# Mutating a nanobody against an actinomycete 3'-5' exonuclease

A histidine on a loop near the C-terminus was the landmark of this site on a 3'-5' exonuclease from Actinomycetes. Around it lay helical stretches bearing leucines and glutamates, and a second loop containing a proline. The binder was a 121-residue nanobody (VHH). Every structure was a model, and every effect on binding was a computational judgement of the modelled interface rather than a measurement.

Target sequence, possibly a single domain of the enzyme: MPFDYTAIDFETANPFRGSPCSVGLVKVRGGVTVDERHWLMRPPAGHDDFSPWNVRVHGISAGSVARLPRWRDFLPRVVDFIDGDVLVAHNASFDASVLCQACEVDGLETPDLEYVCTRDMAKELWPLSDHKLPTVMKAVGKVMVGHHDALADARAVVAVVDGMRRQLQHVGSLRELAGALDVQVKELRRARLRVR

Starting nanobody: QVQLQESGGGLVQAGGSLRLSCAASGRGFTVIGMGWYRQAPGKERELVATIFRRGFALYADSVRGRFTIARDNAKNTVYLQMNSLNPEDTAVYYCNALVRLLEVGINEHYWGQGTQVTVSS

Predicted starting complex, target first:
């Protein structure tokens, strides 16, 4: 498979991961960005209190989303955009937890998707002071602009993947890149499924 | 800082086998990945095979099933076993290593000088 994937980033209203208030999505085909989406949403009912710390970080308030549909109404749009792509995120266990927990509290089935973490790949490839998104962006020769904006952060993930491709030179797909850097492509549902 | 030493090339009849080796030597580095590219006269250099430090290997489609890449991490050495050779495998084979230079904290590609493989019909 060529470099076909969807980069994803969530912002959450509060420390509970099932509280998404924003999602950024960047669709990549053959290593080239072909589509983008940025949505604000009201988090699931009962989990839509906005923590002052989270608001300070990303600038989204309860008022900004008060008249928007909730997560359950956005999930079909998110799934349609992803269209079965492998998801790529920086610190991807966070975004996977957002998806899983937001679906769980809304009584929705977790999408059957795979994901891979650019932070874990960056740890294997670059010896940096830390592997936060701005630090890794600097290592690929880019300045992080608009950090904590979901779409800007999803775009940064694509830039990180491109930088990794340039460094390795011979990998022809996202799965080969992950394999070269000893990072597992994980399944969103695997840890939650019971053998029947 | 890093030197690559290739060996094992030569002349072989079609259907035969050769084994290439490449050792990375020097101080102050670790190997991220090593492998071979080849270049036939009038053609562009192409990947043959590469292996990463944890054992993940990539092969060109034209050599899959005939060539096997393996590594010895303790010696920073990579081996390419080339079986069922045919005249189209004739090329100069270049070792490549992607290394991490520990003192400066950057990654660099190093290339060998090349070794000739000639497969006669």
């Amino acid at each position: 498979m060529p470099f076909d994937y969807t980069a994803i980033d969530f912002e959450t209203a509060n420390p509970f991961r099932g509280s998404p208030c924003s999602v950024g999505l960047v669709k990549v085909r053959g290593g080239v960005t072909v589509d983008e989406r940025h949505w604000l949403m009201r988090p699931p009912a009962g989990h839509d209190d906005f923590s002052p710390w989270n608001v300070r970080v990303h600038g989204i308030s309860a008022g900004s989303v008060a008249r928007l549909p909730r997560w359950r109404d956005f999930l079909p749009r998110v799934v349609d955009f992803i269209d079965g792509d492998v998801l790529v995120a920086h610190n991807a266990s966070f975004d996977a937890s957002v998806l899983c927990q937001a679906c769980e509290v809304d009584g929705l089935e977790t999408p059957d998707l795979e994901y891979v973490c650019t932070r874990d790949m960056a740890k294997e490839l670059w010896p940096l002071s830390d592997h936060k998104l701005p630090t890794v962006m600097k290592a690929v020769g880019k300045v992080m602009v608009g950090h904590h904006d979901a779409l800007a952060d999803a775009r940064a993930v694509v830039a990180v993947v491109d930088g990794m491709r340039r460094q390795l030179q011979h990998v022809g797909s996202l799965r080969e890149l992950a394999g070269a850097l000893d990072v597992q492509v994980k399944e969103l549902r695997r840890a939650r499924l019971r053998v029947r | 800082q890093v030197q690559l030493q290739e060996s094992g090339g030569g002349l072989v009849q079609a259907g035969g086998s050769l084994r290439l080796s490449c050792a990375a030597s020097g101080r102050g580095f670790t190997v991220i990945g090593m492998g071979w590219y080849r270049q036939a006269p009038g053609k562009e250099r192409e990947l043959v095979a590469t292996i990463f430090r944890r054992g993940f290997a990539l092969y060109a489609d034209s050599v899959r099933g005939r060539f096997t890449i393996a590594r010895d991490n303790a010696k920073n050495t990579v081996y390419l076993q080339m079986n069922s050779l045919n005249p189209e495998d004739t090329a100069v084979y270049y070792c490549n290593a992607l290394v991490r230079l520990l003192e400066v904290g950057i990654n660099e590609h190093y290339w060998g000088q090349g070794t000739q493989v000639t497969v006669s019909s």

Numbering ran sequentially along each chain and followed no antibody scheme.

In the starting model, the target's H170 was surrounded by nanobody framework residues Y37 and L47 and CDR2 residues T50 and F52. Also in CDR2, F56 and L58 lay against the helix carrying target E176, while R53 and R54 paired with acidic side chains. From CDR3, R100, N107 and H109 hydrogen-bonded to the target backbone at E124, L125 and Q167.

All mutations were in the nanobody. Each mutant was built from and compared with the reference, meaning the best design up to that point.

## E108L

E108L left predicted binding essentially unchanged, and the reference stayed. Neither glutamate nor leucine at this CDR3 position kept up a contact with the target. Although both neighbours in the chain belonged to the interface, trading charge for hydrophobicity here apparently had nothing to act on.

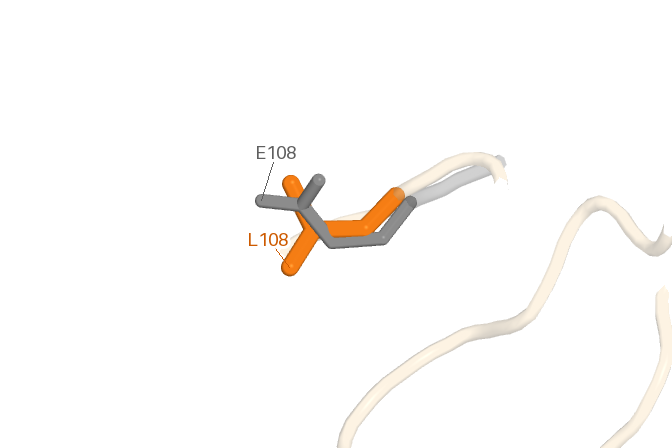
E108L, with no target residue near enough to draw; close-ups show the old side chain in gray, the new in orange and target residues in blue. Dashes in these pictures mark polar contacts in a single prediction; the text follows the consensus of the predictions, so the two can differ.

## I32V

The I32V mutant ranked worse and was dropped. In CDR1, I32 had only grazed the target's L125, and valine, one carbon shorter, made no lasting contact. Losing that hydrophobic touch may have mattered in this background, though so faint a contact was a thin explanation.

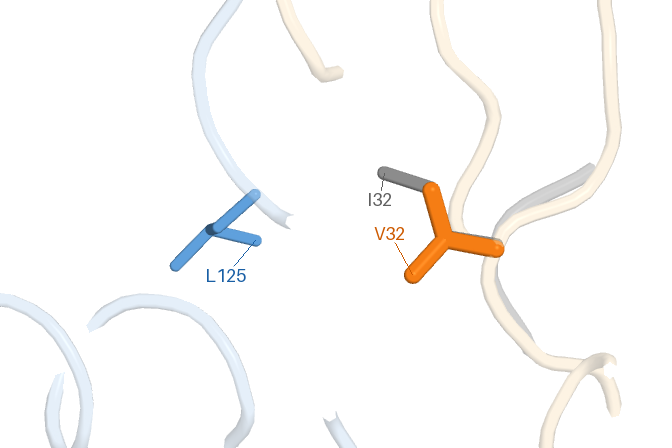
I32V beside target L125.

## T50Y/F52V/F56Y

T50Y/F52V/F56Y was predicted to impair binding severely and was discarded. In the reference, these CDR2 residues formed a continuous surface: T50 against target H170, F52 against H170 and A180, and F56 over E176, G179 and A180. The mutant could not be placed reliably on the target. Crowding by the tyrosines or a gap left by valine could have been responsible, but the mutations were not separated.

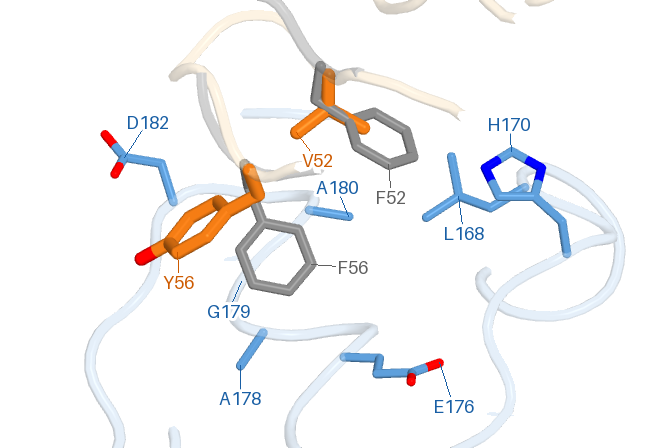
F56Y and F52V laid onto the reference pose, near target H170, E176, G179 and A180.

## R54N

With R54N, predicted affinity held level, so the reference kept its arginine. That CDR2 side chain had formed salt bridges with target E124 and D182. Asparagine gave them up, stayed against D182 and hydrogen-bonded to the backbone of G179. Either the new bond compensated or the salt bridges had contributed little, as is common where water competes for the charges.

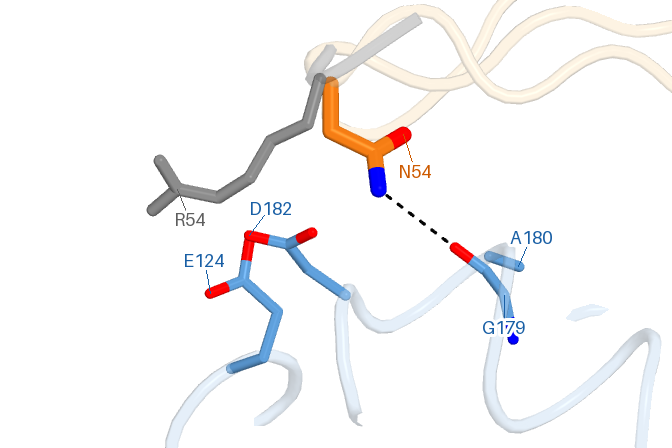
R54N among target E124, G179, A180 and D182.

## F52I

Predicted affinity fell sharply with F52I, which was not kept. The CDR2 phenylalanine had spanned target H170 and A180, whereas the isoleucine mutant yielded no trustworthy binding arrangement. Since isoleucine is also hydrophobic, the position probably depended on the reach and flat shape of the ring.

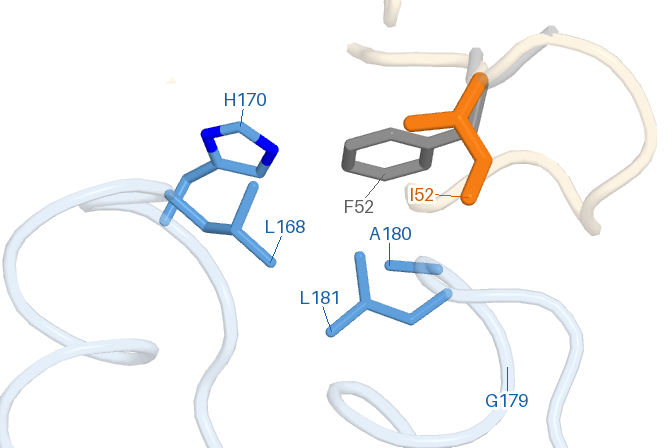
F52I laid onto the reference pose, near target L168, H170, A180 and L181.

## F52Q

F52Q ranked far below the reference and was set aside. Glutamine offered length and hydrogen-bonding groups in place of the ring that had met target H170 and A180, but the model found no dependable complex. Taken with the isoleucine result, this suggested that neither a polar chain nor a branched hydrocarbon could stand in for the aromatic face.

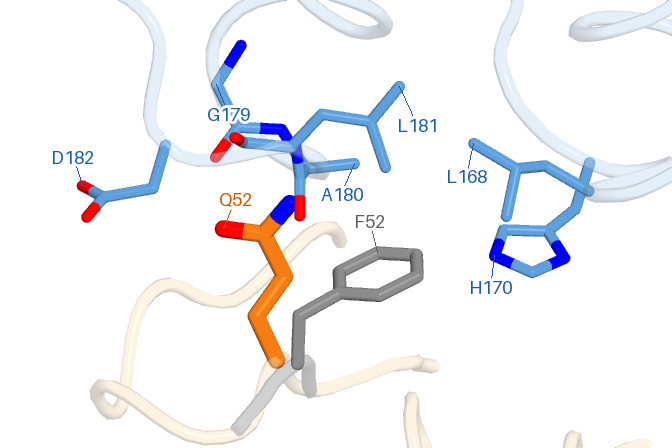
F52Q laid onto the reference pose, near target L168, H170, A180 and L181.

## L58I

L58I was predicted to improve binding and became the reference. Both leucine and isoleucine at this CDR2 position rested against target V171 and E176, so the contacts did not explain the gain. Isoleucine branches closer to the backbone and favors extended strands, which might have steadied the local structure or refined the fit to V171.

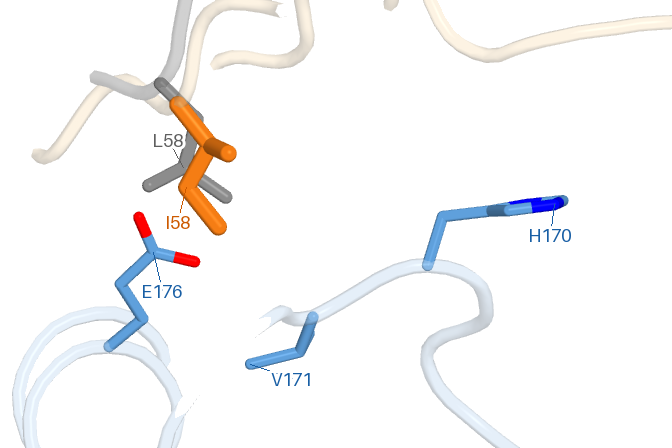
L58I beside target H170, V171 and E176.

## I32N/F52V/R100Q

For I32N/F52V/R100Q, predicted affinity dropped steeply, and the L58I reference stood. In that reference, I32 brushed target L125 and F52 lay on A180. R100 in CDR3 leaned on P127 while hydrogen-bonding to the backbone of E124 and L125. The mutant's placement was too uncertain to read new contacts. Removal of the F52 ring was a plausible cause, given the single mutants, but the other mutations could have contributed.

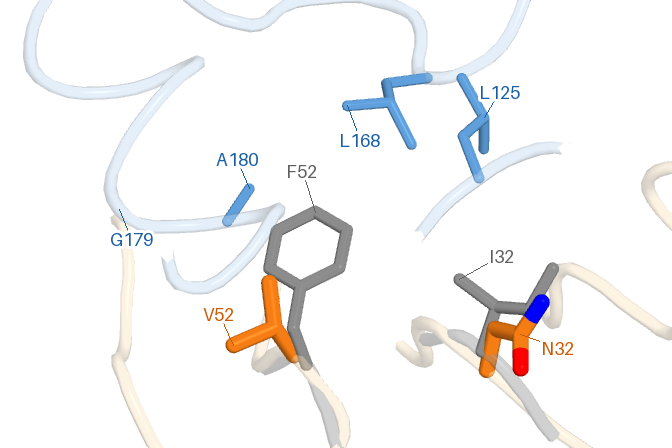
F52V and I32N laid onto the reference pose, near target L125, L168, G179 and A180.

## I58Y

I58Y was predicted to diminish binding drastically, so isoleucine remained. Where I58 had fitted against target V171 and E176, tyrosine left the model without a credible docking arrangement. This part of CDR2 had accommodated both leucine and isoleucine, and a long, rigid ring was probably too large for it.

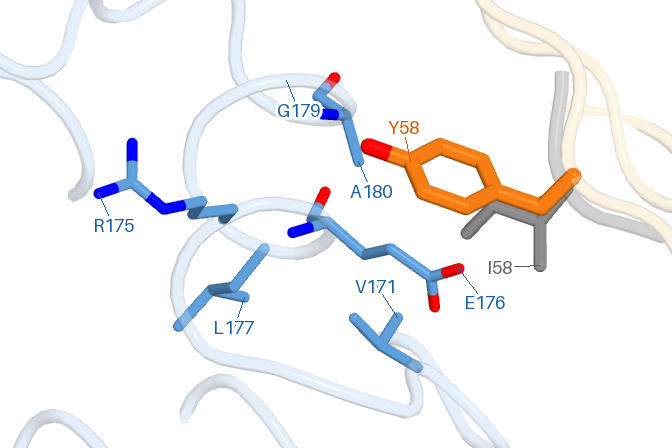
I58Y laid onto the reference pose, near target V171, R175, E176 and L177.

## N107T

Predicted affinity rose with N107T, which joined L58I in the reference. The CDR3 asparagine had hydrogen-bonded to the backbone of target L125 and rested against Q167. Threonine preserved both interactions, and its own backbone also formed a hydrogen bond to Q167.

Elsewhere, I32 settled onto target L125, F52 reached L168, and Y37 recovered a hydrogen bond to H170 seen in the starting model, while I58 lost touch with E176. A more compact polar side chain may have let the nanobody seat more closely without sacrificing the bond to L125.

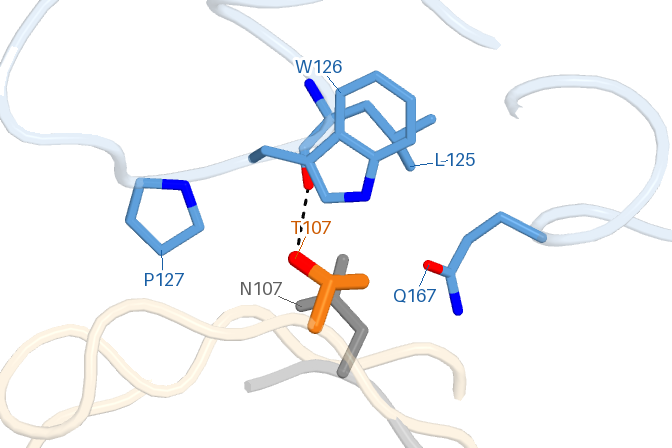
N107T among target L125, W126, P127 and Q167.

## L98P

The L98P mutant ranked much worse and was rejected. L98 in CDR3 had made a hydrophobic contact with target L168. With proline, the nanobody adopted a different pose, in which this residue merely skimmed E124. Proline lacks a backbone NH and restricts the chain, so it may have distorted the base of CDR3 as well as removing the leucine contact.

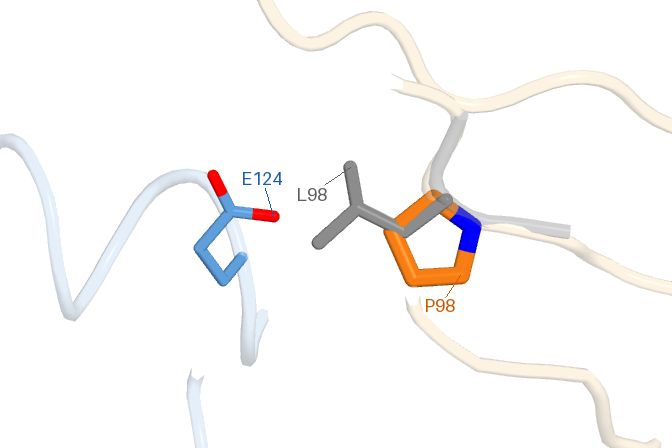
L98P near target E124, with the reference nanobody laid onto the new pose.

## I32V/V104L/G105Q

I32V/V104L/G105Q was predicted to boost binding, and all three mutations entered the reference. V32 maintained the contact that I32 now made with target L125. In CDR3, position 104 had no persistent partner as valine or leucine. G105 had lightly touched target P127 and L128, and glutamine extended that light touch to S129.

These small differences did not explain the gain or assign it to one mutation. I32V alone had ranked worse in the starting design, where valine failed to hold L125, so its effect may have depended on the surrounding sequence.

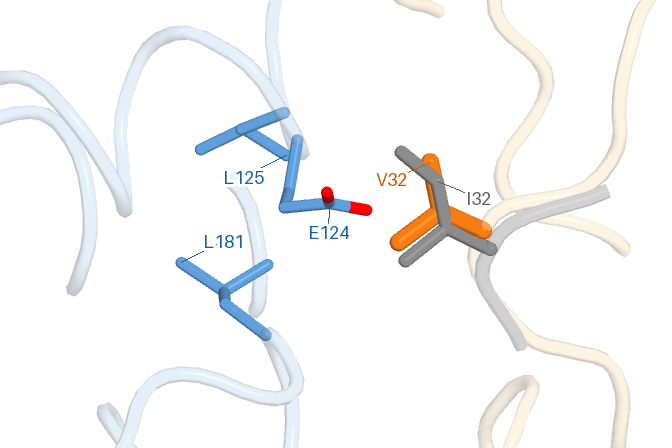
I32V, one of the three mutations, beside target E124, L125 and L181.

## T107L

T107L was predicted to impair binding heavily, and threonine was retained. Leucine lay against target L125 and Q167, but the hydrogen bonds to both disappeared. Other contacts shifted: T50 met H170, I58 met E176, F52 left L168, and R100 exchanged its packing against L125 for a hydrogen bond to that residue's backbone. Asparagine and threonine could each satisfy the L125 backbone from position 107, and hydrophobic bulk appeared to be a poor substitute.

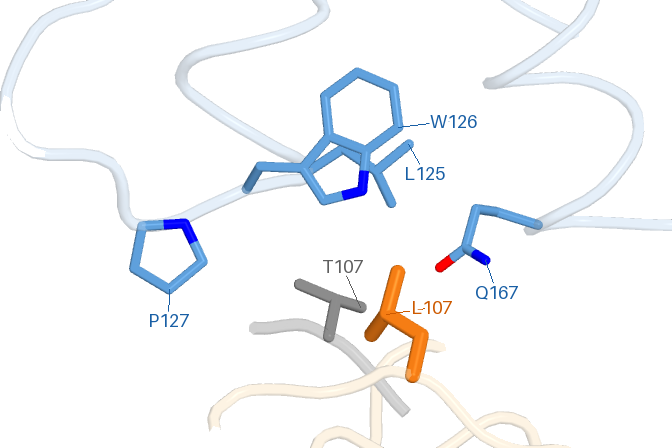
T107L among target L125, W126, P127 and Q167.

## F56V/R100I/T107S

F56V/R100I/T107S ranked far worse and was not carried forward. F56 had covered target E176, G179 and A180, but valine reached only G179. R100 had stretched along L125 and P127, whereas isoleucine kept only P127. S107 hydrogen-bonded to Q167 through both backbone and side chain, yet lost threonine's bond to the L125 backbone. Each smaller residue surrendered something, and their shares of the decline could not be distinguished.

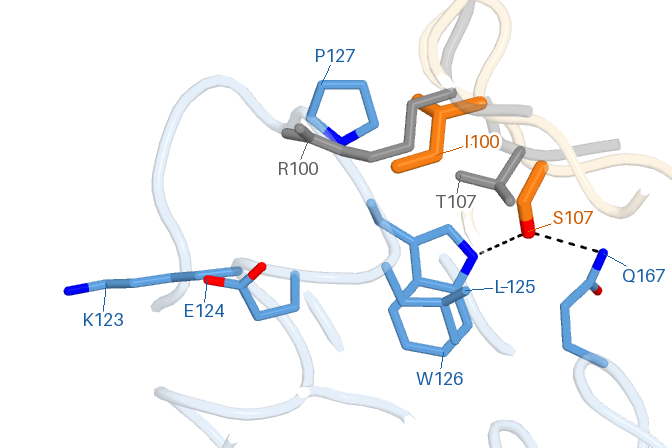
T107S and R100I near target E124, L125, P127 and Q167.

## R54A

R54A made no appreciable difference to predicted binding, and the reference was unchanged. By this stage, R54 in CDR2 formed a salt bridge only with target D182. Alanine stayed in contact with D182 without any charge pairing. Together with R54N, this implied that the salt bridge added little net benefit.

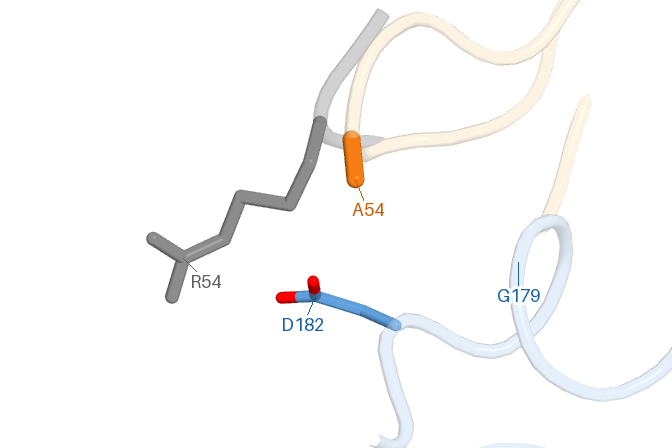
R54A beside target G179 and D182.

## V32P/L102F/I106T

Predicted affinity fell with V32P/L102F/I106T, so the mutations were dropped. In CDR1, V32 had sat against target L125, while proline only brushed E124. The CDR3 contacts changed little: position 102 still rested on P127, position 106 still grazed it, and R100 gained contact with E124. Loss of the L125 contact, perhaps with a change in CDR1 shape, was a reasonable but unisolated explanation.

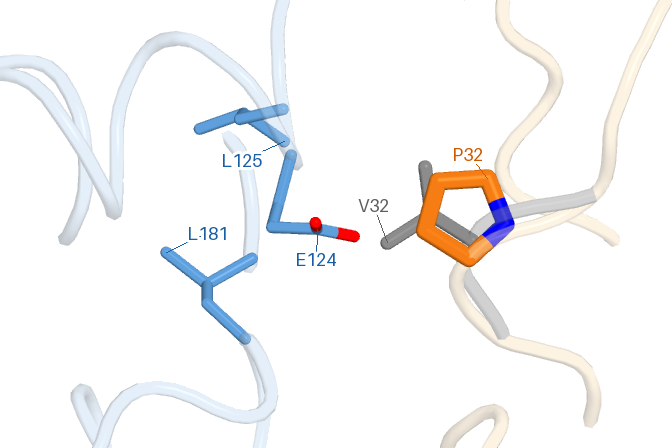
V32P near target E124, L125 and L181.

## The final design

The best design carried I32V/L58I/V104L/G105Q/N107T. It ranked far better than the starting nanobody, and its interface was predicted with confidence.

Final nanobody: QVQLQESGGGLVQAGGSLRLSCAASGRGFTVVGMGWYRQAPGKERELVATIFRRGFAIYADSVRGRFTIARDNAKNTVYLQMNSLNPEDTAVYYCNALVRLLELQITEHYWGQGTQVTVSS

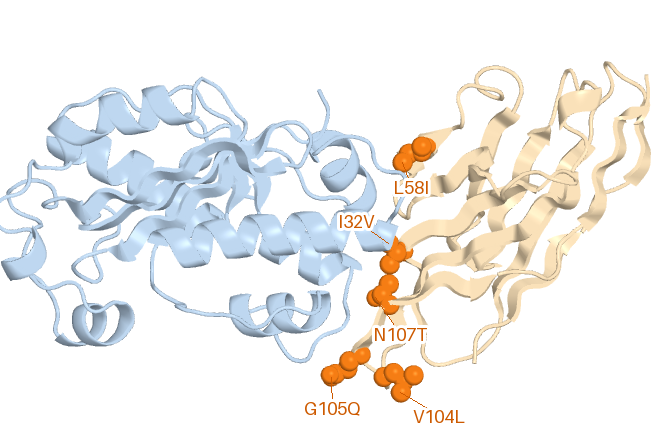
The whole final complex, with the target in pale blue, the nanobody in pale orange and the side chains that differ from the start as orange spheres.

## What the predictions favored at this site

The predictions favored a closely fitted hydrophobic surface over the target's L168, V171, G179 and A180. Nanobody position 52 needed its phenylalanine: every mutant lacking it lost a reliable pose. Position 58 suited a medium aliphatic side chain against V171, with isoleucine ahead of leucine and tyrosine strongly disfavored. L98 supplied a further contact with L168. F56 covered the helix around G179, although it was only ever changed alongside other residues.

At target L125 and Q167, the models preferred a small polar residue at nanobody position 107 that could bond to the L125 backbone, with threonine the best tried. Nanobody V32, R100 and L102 covered L125 and P127, with less certain individual contributions. Y37 and L47 at target H170, R53 at E124, and H109 at Q167 and Q169 completed the interface but were never mutated.

Positions 54 and 108 tolerated the loss of their charges. The changes to avoid, by these predictions, were removing the ring at 52, adding aromatic bulk at 58, putting leucine at 107, and introducing proline at 98 or possibly 32.